# Substitutions in a minibinder against a helix-hairpin-helix protein

The target is a helix-hairpin-helix domain-containing protein from Pseudomonadota, possibly a single domain of it. The binder is a helical minibinder of 92 residues.

Target sequence: TELRTRAKDALLTMEIAREEKVEEVSQDLRELEGVTPELLAKLADGGIHTRDDLADLAVDELVELSGLDEAAARALIIKAREHWFK

Starting design: SELREMALGLRYLRRIVRDARERGERDLRAAFALRRFFRRLAREEYGPRFILILEASEGDVDSLTEEDERIGRRIVERIAERMEREAAAAAQ

This is the structural model for those sequences.
């Protein structure tokens, strides 16, 4: 309970600080196969601006942000992680 | 071990996410953000292979002993403290 409150406060603080900056989706995220402009907008709205941001997601979070089905979300996260292991 | 304690932290976060989902979208987004922050720190500190190992170790979540729950909560509290510090720094 207390941890949820602390997380909400921290997230709000970060969102306020971020609103003061123009943020663009990184080129590596834009270029990732399977990421459409519509998906990019949903990701950006959720605070996902880079390929690593996407790669760090759990599947359930991506499903919630994007509306992709679970299999598609899992496949995208796996693809996003490919640069970790070159 | 660090791997076990981090895995217990992620298992505890699964509860937080589950509880947050029942409370509403704002709570859920915050719980997701905490879990995402945890995962980013783990990747940065221990490398990306560690994330794969953590995810594999997270799988058996349904039953935590009281000791395991205390360990997991302690880890998540430390992560929340780091998130609070980064949020404060970003606001300046």
């Amino acid at each position: 309970t207390e941890l949820r409150t602390r997380a909400k406060d921290a997230l709000l603080t970060m969102e306020i600080a971020r609103e003061e900056k123009v943020e663009e989706v990184s080129q590596d995220l834009r270029e990732l196969e399977g990421v459409t402009p519509e998906l990019l907008a949903k990701l950006a709205d959720g605070g996902i601006h880079t390929r690593d941001d996407l790669a760090d997601l759990a599947v359930d979070e991506l499903v919630e942000l994007s509306g992709l089905d679970e299999a598609a979300a899992r496949a995208l996260i796996i693809k996003a992680r490919e640069h970790w292991f070159k | 071990s660090e791997l076990r304690e981090m895995a217990l932290g992620l298992r505890y976060l699964r509860r937080i996410v589950r509880d947050a989902r029942e409370r509403g979208e704002r709570d859920l987004r915050a719980a997701f953000a905490l879990r995402r922050f945890f995962r980013r720190l783990a990747r940065e500190e221990y490398g990306p292979r560690f994330i794969l190992i953590l995810e594999a170790s997270e799988g058996d979540v349904d039953s935590l002993t009281e000791e395991d729950e205390r360990i997991g909560r302690r880890i998540v509290e430390r992560i929340a403290e780091r998130m609070e510090r980064e949020a404060a720094a970003a606001a300046q």

The binder's helix 2 supplies much of the initial interface: F32 lies against target D60, E61 and E64, while R35, R36 and R43 form salt bridges with target carboxylates. On helix 3, P48, R49 and L52 meet target F85, and E55 pairs with target R81. Parts of helices 1, 2 and 4 also touch the target's N-terminal segment.

Every structure and outcome here is computed rather than measured. Each mutant is compared with the parent sequence, meaning the best design so far, and all substitutions are in the binder.

## A33Q and L52D

With A33Q and L52D, predicted binding weakens sharply. A33 rests on target L11 and L52 on target F85, but neither replacement keeps a steady contact, and the binder shifts. Both put polar groups against hydrophobic partners, a likely cost, though their shares cannot be separated.

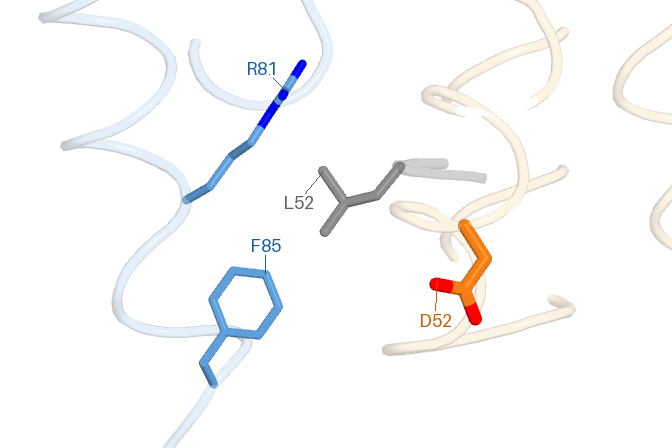
L52D near target R81 and F85, with the old side chain gray, the new one orange and target residues blue. Only one of the repeated predictions is pictured each time, with dashes for its possible hydrogen bonds; only those that persist from model to model count as bonds in the text.

## R36H and R40Y

In our computational screen, R36H with R40Y is predicted to weaken binding greatly. R36 lies along target I48 and L57 and pairs with E61, whereas H36 sits against target R18 in a different pose. Y40 loses the faint contact R40 has with target D56. Removing two positive charges beside an acidic surface probably undermines the original placement.

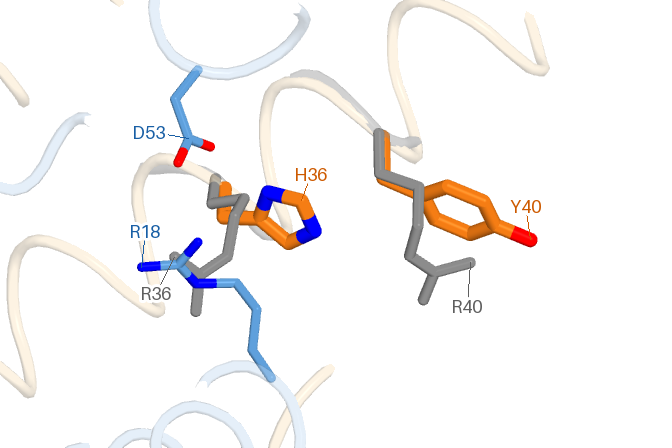
R36H and R40Y with target R18 and D53, the old binder laid onto the new pose.

## R49M and V76W

R49M with V76W: modelled binding deteriorates versus the parent sequence. M49 still touches target F85, and W76 extends the valine's contact with target L3 to R4 and A7. However, binder R21 and L28 let go of target E64, and binder E25 approaches its like charge. The larger side chain's extra contacts may come at the expense of fit elsewhere.

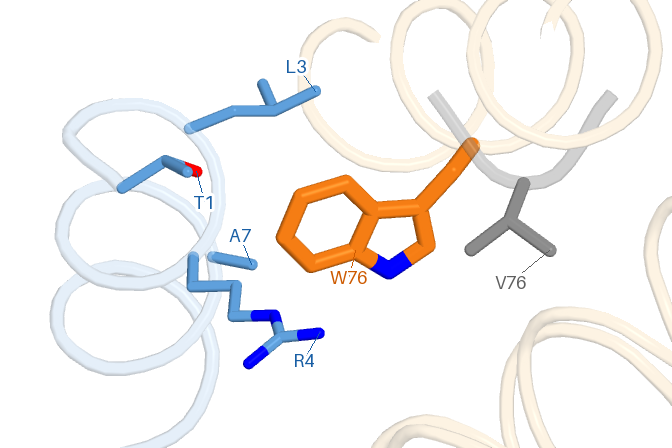
V76W beside target T1, L3, R4 and A7.

## E55I and E81D

In terms of predicted binding, E55I with E81D is a step backward. Isoleucine cannot keep the salt bridge from E55 to target R81, and the binder adopts another pose. Binder position 81 only grazes the target, at R6 before and R4 after, so the lost bridge is the likelier cause.

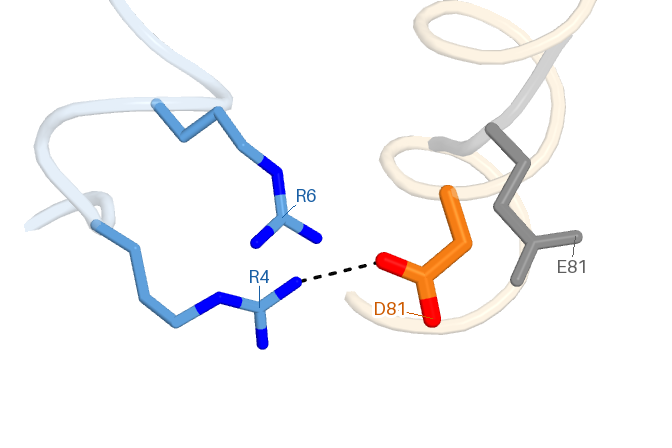
E81D near target R4 and R6.

## D27A and R49E

My expectation from the modelling is that D27A with R49E leaves binding about unchanged. A27 gives up a salt bridge to target K8 and only brushes R4, while E49 keeps the contact with target F85. Binder R21 gains a bridge to target D60, which may compensate. The tolerated charge reversal suggests that position 49 need not be positive.

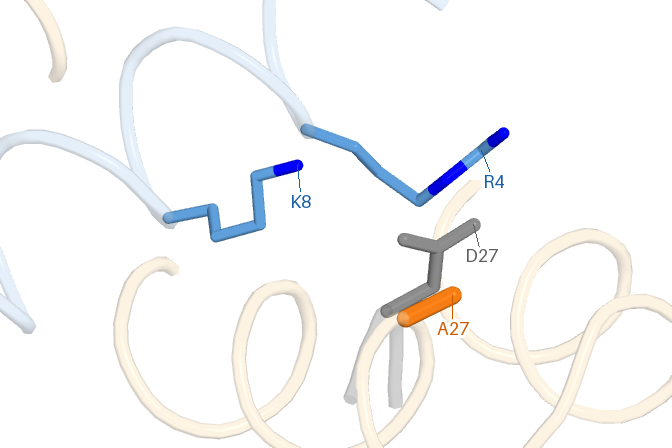
D27A near target R4 and K8.

## L28F and E55L

So, L28F with E55L versus the parent sequence: the mutant is predicted to bind far more weakly. The pose shifts, and position 28 moves from target E64 to G46. L55 scarcely reaches target R81, and binder R21 loses its bridge to target E64. Again a hydrocarbon replaces the charged partner of R81, although the bulkier F28 may contribute too.

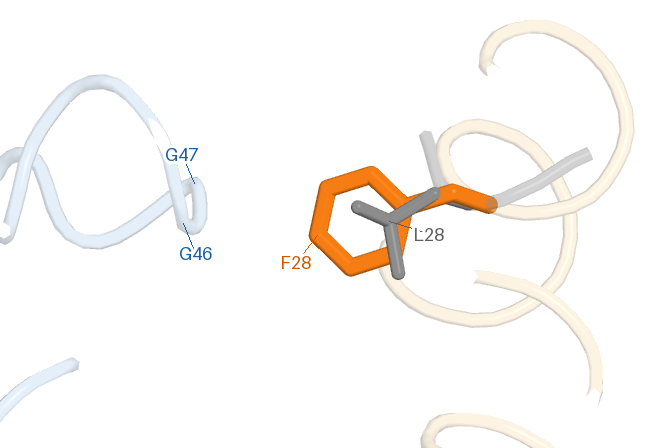
L28F with target G46 and G47, the old binder laid onto the new pose.

## P48R and R73A

With P48R and R73A, modelled binding weakens. The ring of P48 nestles against target W84 and F85. R48 keeps W84 and hydrogen-bonds to the backbone of target H83, but leaves F85, while A73 loses a marginal contact with target L3. A compact, rigid proline may suit the aromatic pair better than a flexible arginine.

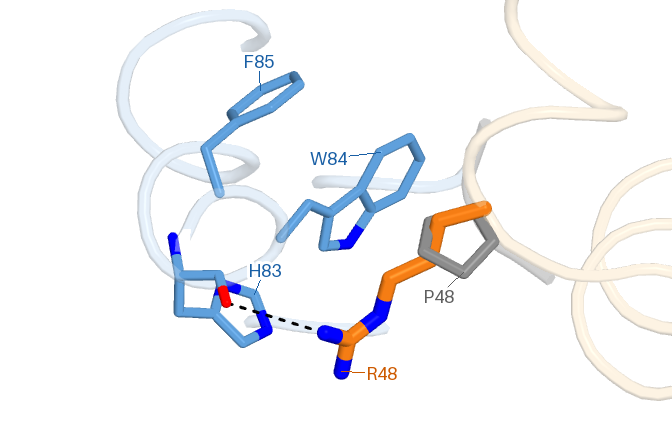
P48R beside target H83, W84 and F85.

## L28N and V76M

Our calculations predict that L28N with V76M weakens binding. The polar N28 hardly touches target E64, which leucine lies against, while M76 keeps the contact with target L3. Binder F32 loses target D60, and binder R35 takes over target E61 from R36. Poorer packing at position 28 may unsettle helix 2, but neither substitution is tested alone.

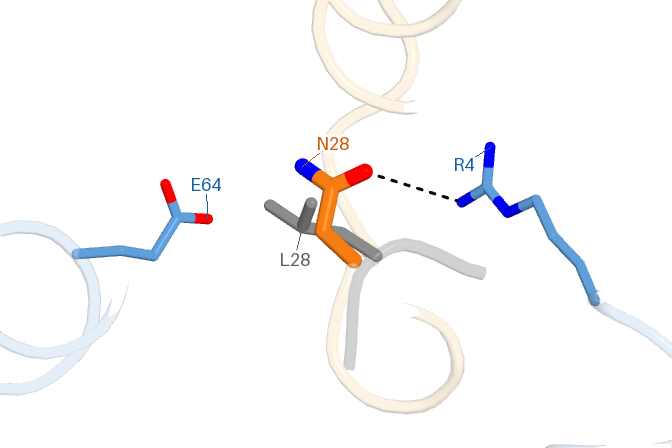
L28N near target R4 and E64.

## R35G and A87E

R35G with A87E: predicted binding improves over the parent sequence. G35 gives up the salt bridge to target D60, and E87 loses alanine's packing against target A10, T13 and M14. The binder shifts, shedding contacts with target R4 and K8, while binder R14 and R21 both pair with target D60.

Neither new residue holds the target, so the gain probably comes from the repositioning, in which helix 1 takes over D60. Both substitutions are carried forward.

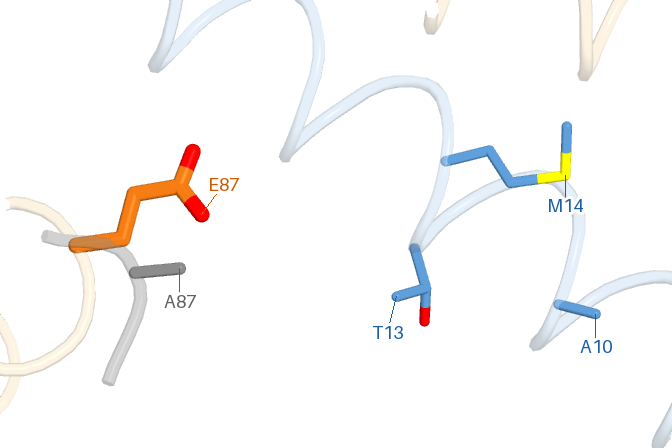
A87E with target A10, T13 and M14.

## R29L and E55Y

For predicted binding, R29L with E55Y is a step down from the new parent sequence. L29 touches target D45, where R29 has no steady contact, and Y55 trades the bridge to target R81 for packing on F85. The pose shifts, and binder R21 and F32 lose target D60. The added packing apparently fails to repay the lost charge pairs.

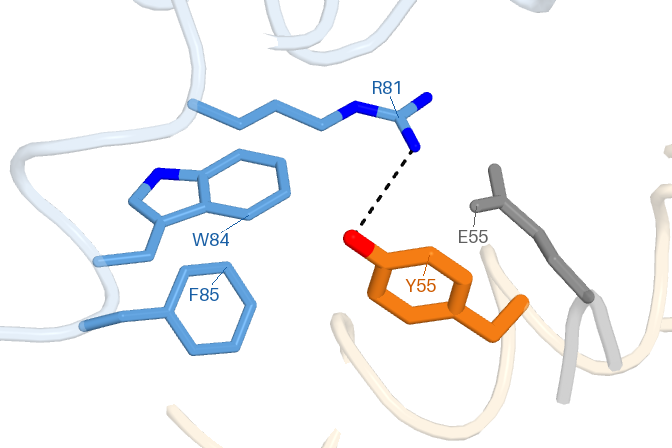
E55Y beside target R81, W84 and F85.

## F32R and I51E

I expect from the models that F32R with I51E weakens binding considerably. F32 covers target D60, E61 and E64, but R32 ends up at G46 and the backbone of D45 in a different pose. Position 51 goes from grazing target R81 to placing a carboxylate against F85. Even near acidic residues, a nonpolar side chain may provide a fit that arginine cannot.

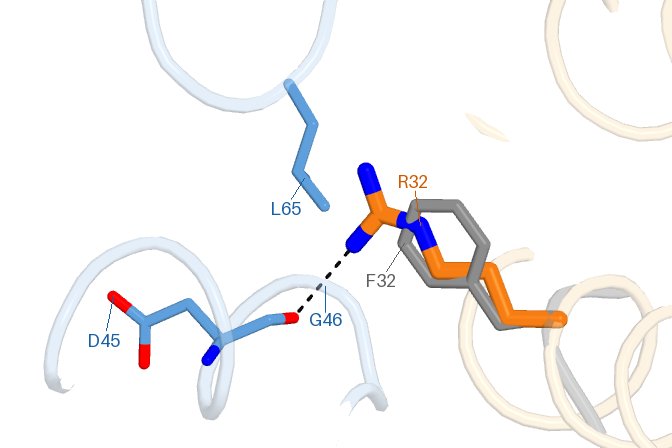
F32R with target D45, G46 and L65, the old binder laid onto the new pose.

## R21L and R49I

Set against the parent sequence, the mutant with R21L and R49I is predicted to bind much more weakly. L21 touches target E64 but cannot reproduce the arginine's bridges to D60 and E64. I49 loses a slight contact with target F85. As the pose shifts, binder R36 also releases target E61. The missing charge at position 21 seems the larger loss.

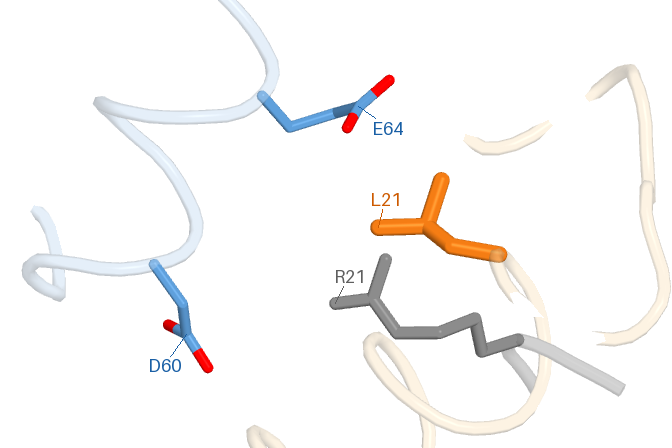
R21L beside target D60 and E64.

## R36Y and R39Y

With R36Y and R39Y, predicted binding falls steeply. In the parent sequence, R36 spans target I48, L57 and E61, forming a bridge with the last, and R39 lies on target D56 and A58. The mutant cannot be placed reliably, so its contacts are unknown. Neutral, rigid rings presumably match this acidic surface less well than flexible cations.

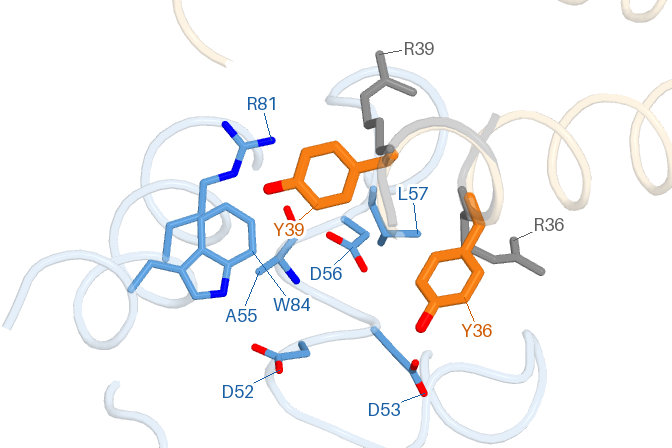
R36Y and R39Y laid onto the earlier pose, with target D52, D53, A55, D56, L57, R81 and W84.

## R14K and R39D

The computation predicts much weaker binding for R14K with R39D, and yields no trustworthy arrangement of the complex. K14 retains the charge that R14 offers target D60, whereas D39 would put a negative charge beside target D56. That reversal is the stronger suspect, even though it removes the like-charge pairing of R39 with target R81.

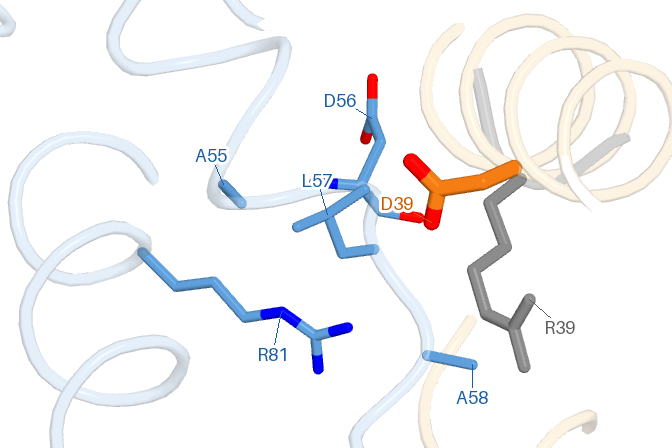
R39D laid onto the earlier pose, with target A55, D56, L57, A58 and R81.

## F32I and I51L

F32I with I51L: computed binding improves on the parent sequence. I32 keeps target E61 and exchanges the acidic D60 and E64 for the hydrophobic L65. L51 rests on target W84, whereas I51 only skims R81. Meanwhile, binder R36 moves from target E61 to D53, and binder R29 reaches target G46.

Both new side chains find nonpolar partners, which plausibly explains the gain, though neither can be credited alone. Both are carried forward.

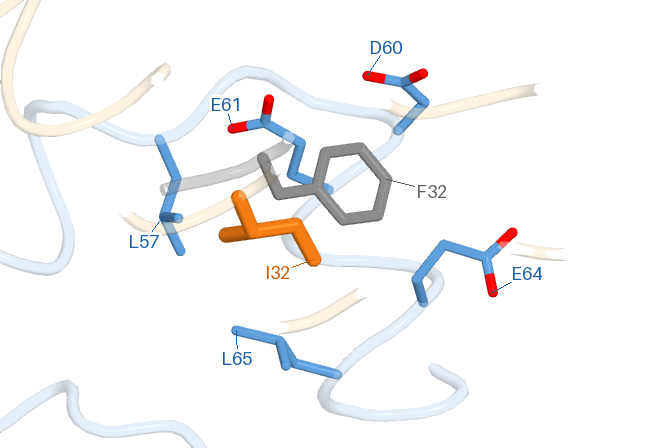
F32I among target L57, D60, E61, E64 and L65.

## F37H and E81R

In terms of predicted binding, F37H with E81R is neither a gain nor a loss. Neither binder position touches the target steadily, before or after, which probably explains the tolerance. Binder R43 loses its packing against target D52 with no evident cost.

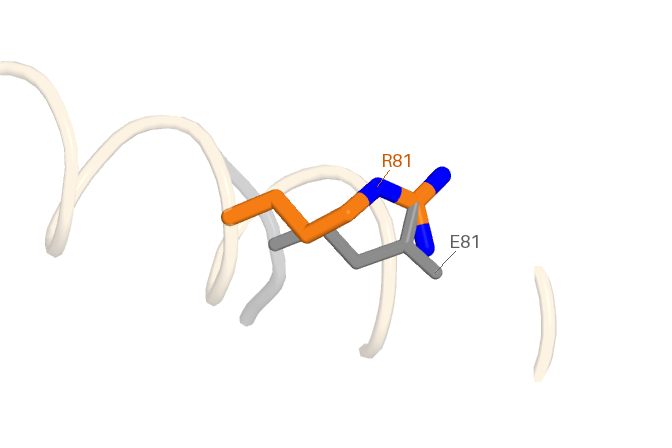
E81R, with no target residue close enough to be drawn.

## R49E and E66P

My reading of the prediction is that R49E with E66P leaves binding much the same. E49 again touches target F85 as arginine does, probably through the hydrocarbon stem they share. Binder position 66 has no steady target contact as either glutamate or proline.

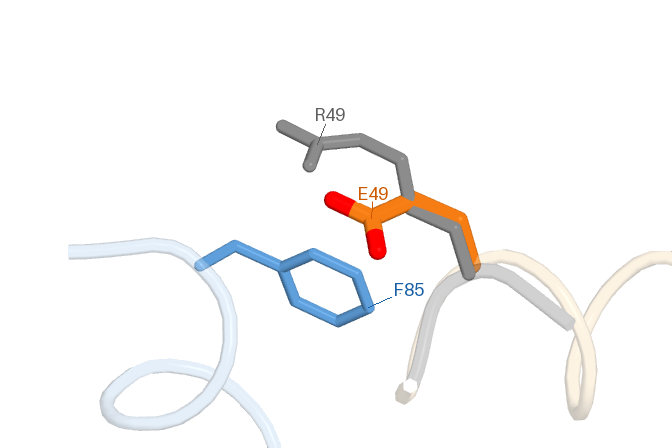
R49E beside target F85.

## D27A and F37H

So, D27A with F37H versus the parent sequence: the two are predicted to bind about equally. In this pose, neither position engages the target, with the old or the new side chain. Binder R21 regains a bridge to target D60, a reminder that an added salt bridge need not improve a design.

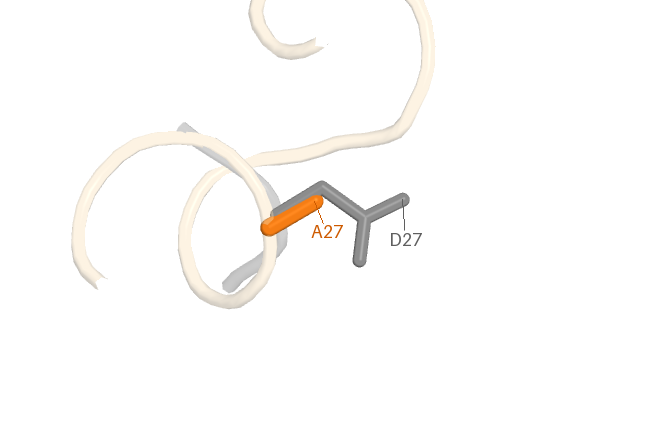
D27A, with no target residue near enough to be shown.

## R29Q and R39Y

With R29Q and R39Y, modelled binding weakens greatly, and the binder's placement becomes uncertain. In the parent sequence, R29 hydrogen-bonds to the backbone of target D45 and touches G46, while R39 lies on target D56 and A58 and pairs with E61. Every mutant lacking R39 loses a dependable pose, which suggests an anchoring role, although each also carries another substitution.

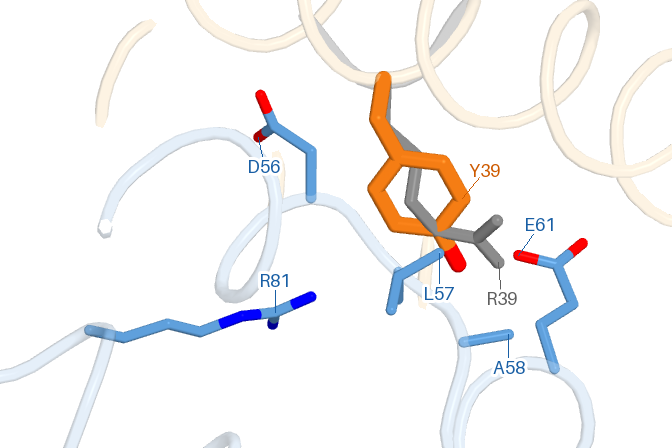
R39Y laid onto the earlier pose, with target D56, L57, A58, E61 and R81.

## The final design

The best design overall combines R35G, A87E, F32I and I51L. It is predicted to bind far better than the starting design, and its interface is modelled with confidence.

Final sequence: SELREMALGLRYLRRIVRDARERGERDLRAAIALGRFFRRLAREEYGPRFLLILEASEGDVDSLTEEDERIGRRIVERIAERMEREEAAAAQ

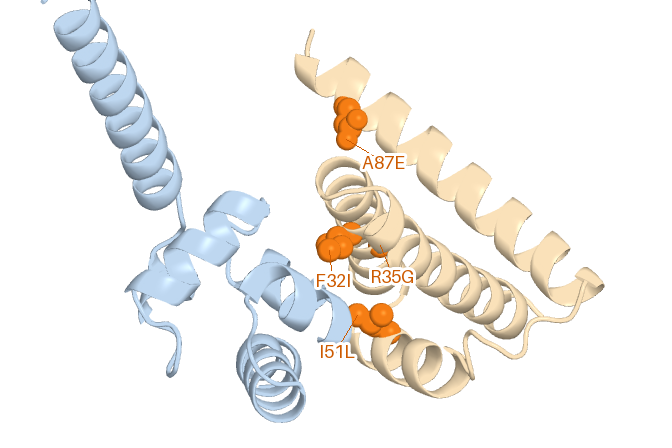
The final complex, with the target pale blue, the binder pale orange and side chains that differ from the start as orange spheres.

## What this target wants from a binder

The predictions favor arginines facing the target's acidic surface. Binder R14 pairs with target D60, R21 with E64, R36 with D53, R39 with E61, and R43 with D52 and D56, while binder R29 reaches the backbone of target D45. The target's R81 calls for the opposite charge, supplied by binder E55.

They also favor modest nonpolar side chains on the hydrophobic spots: binder I32 against target L65, L51 against W84, L52 against F85, and P48 against both aromatics. Binder position 49 touches target F85 and accepts arginine or glutamate. Binder positions 27, 37, 66 and 81 tolerate the changes tried, and the final interface does without the target's N-terminal segment.

Because substitutions come in pairs, the warnings are inferences. The predictions disfavor replacing the binder's arginines at 21, 36 and especially 39, neutralizing E55, or putting charges at 32, 48, 51 or 52. Larger side chains at 28 or 76 appear only in weaker-scoring mutants, so the models favor matched chemistry over added bulk.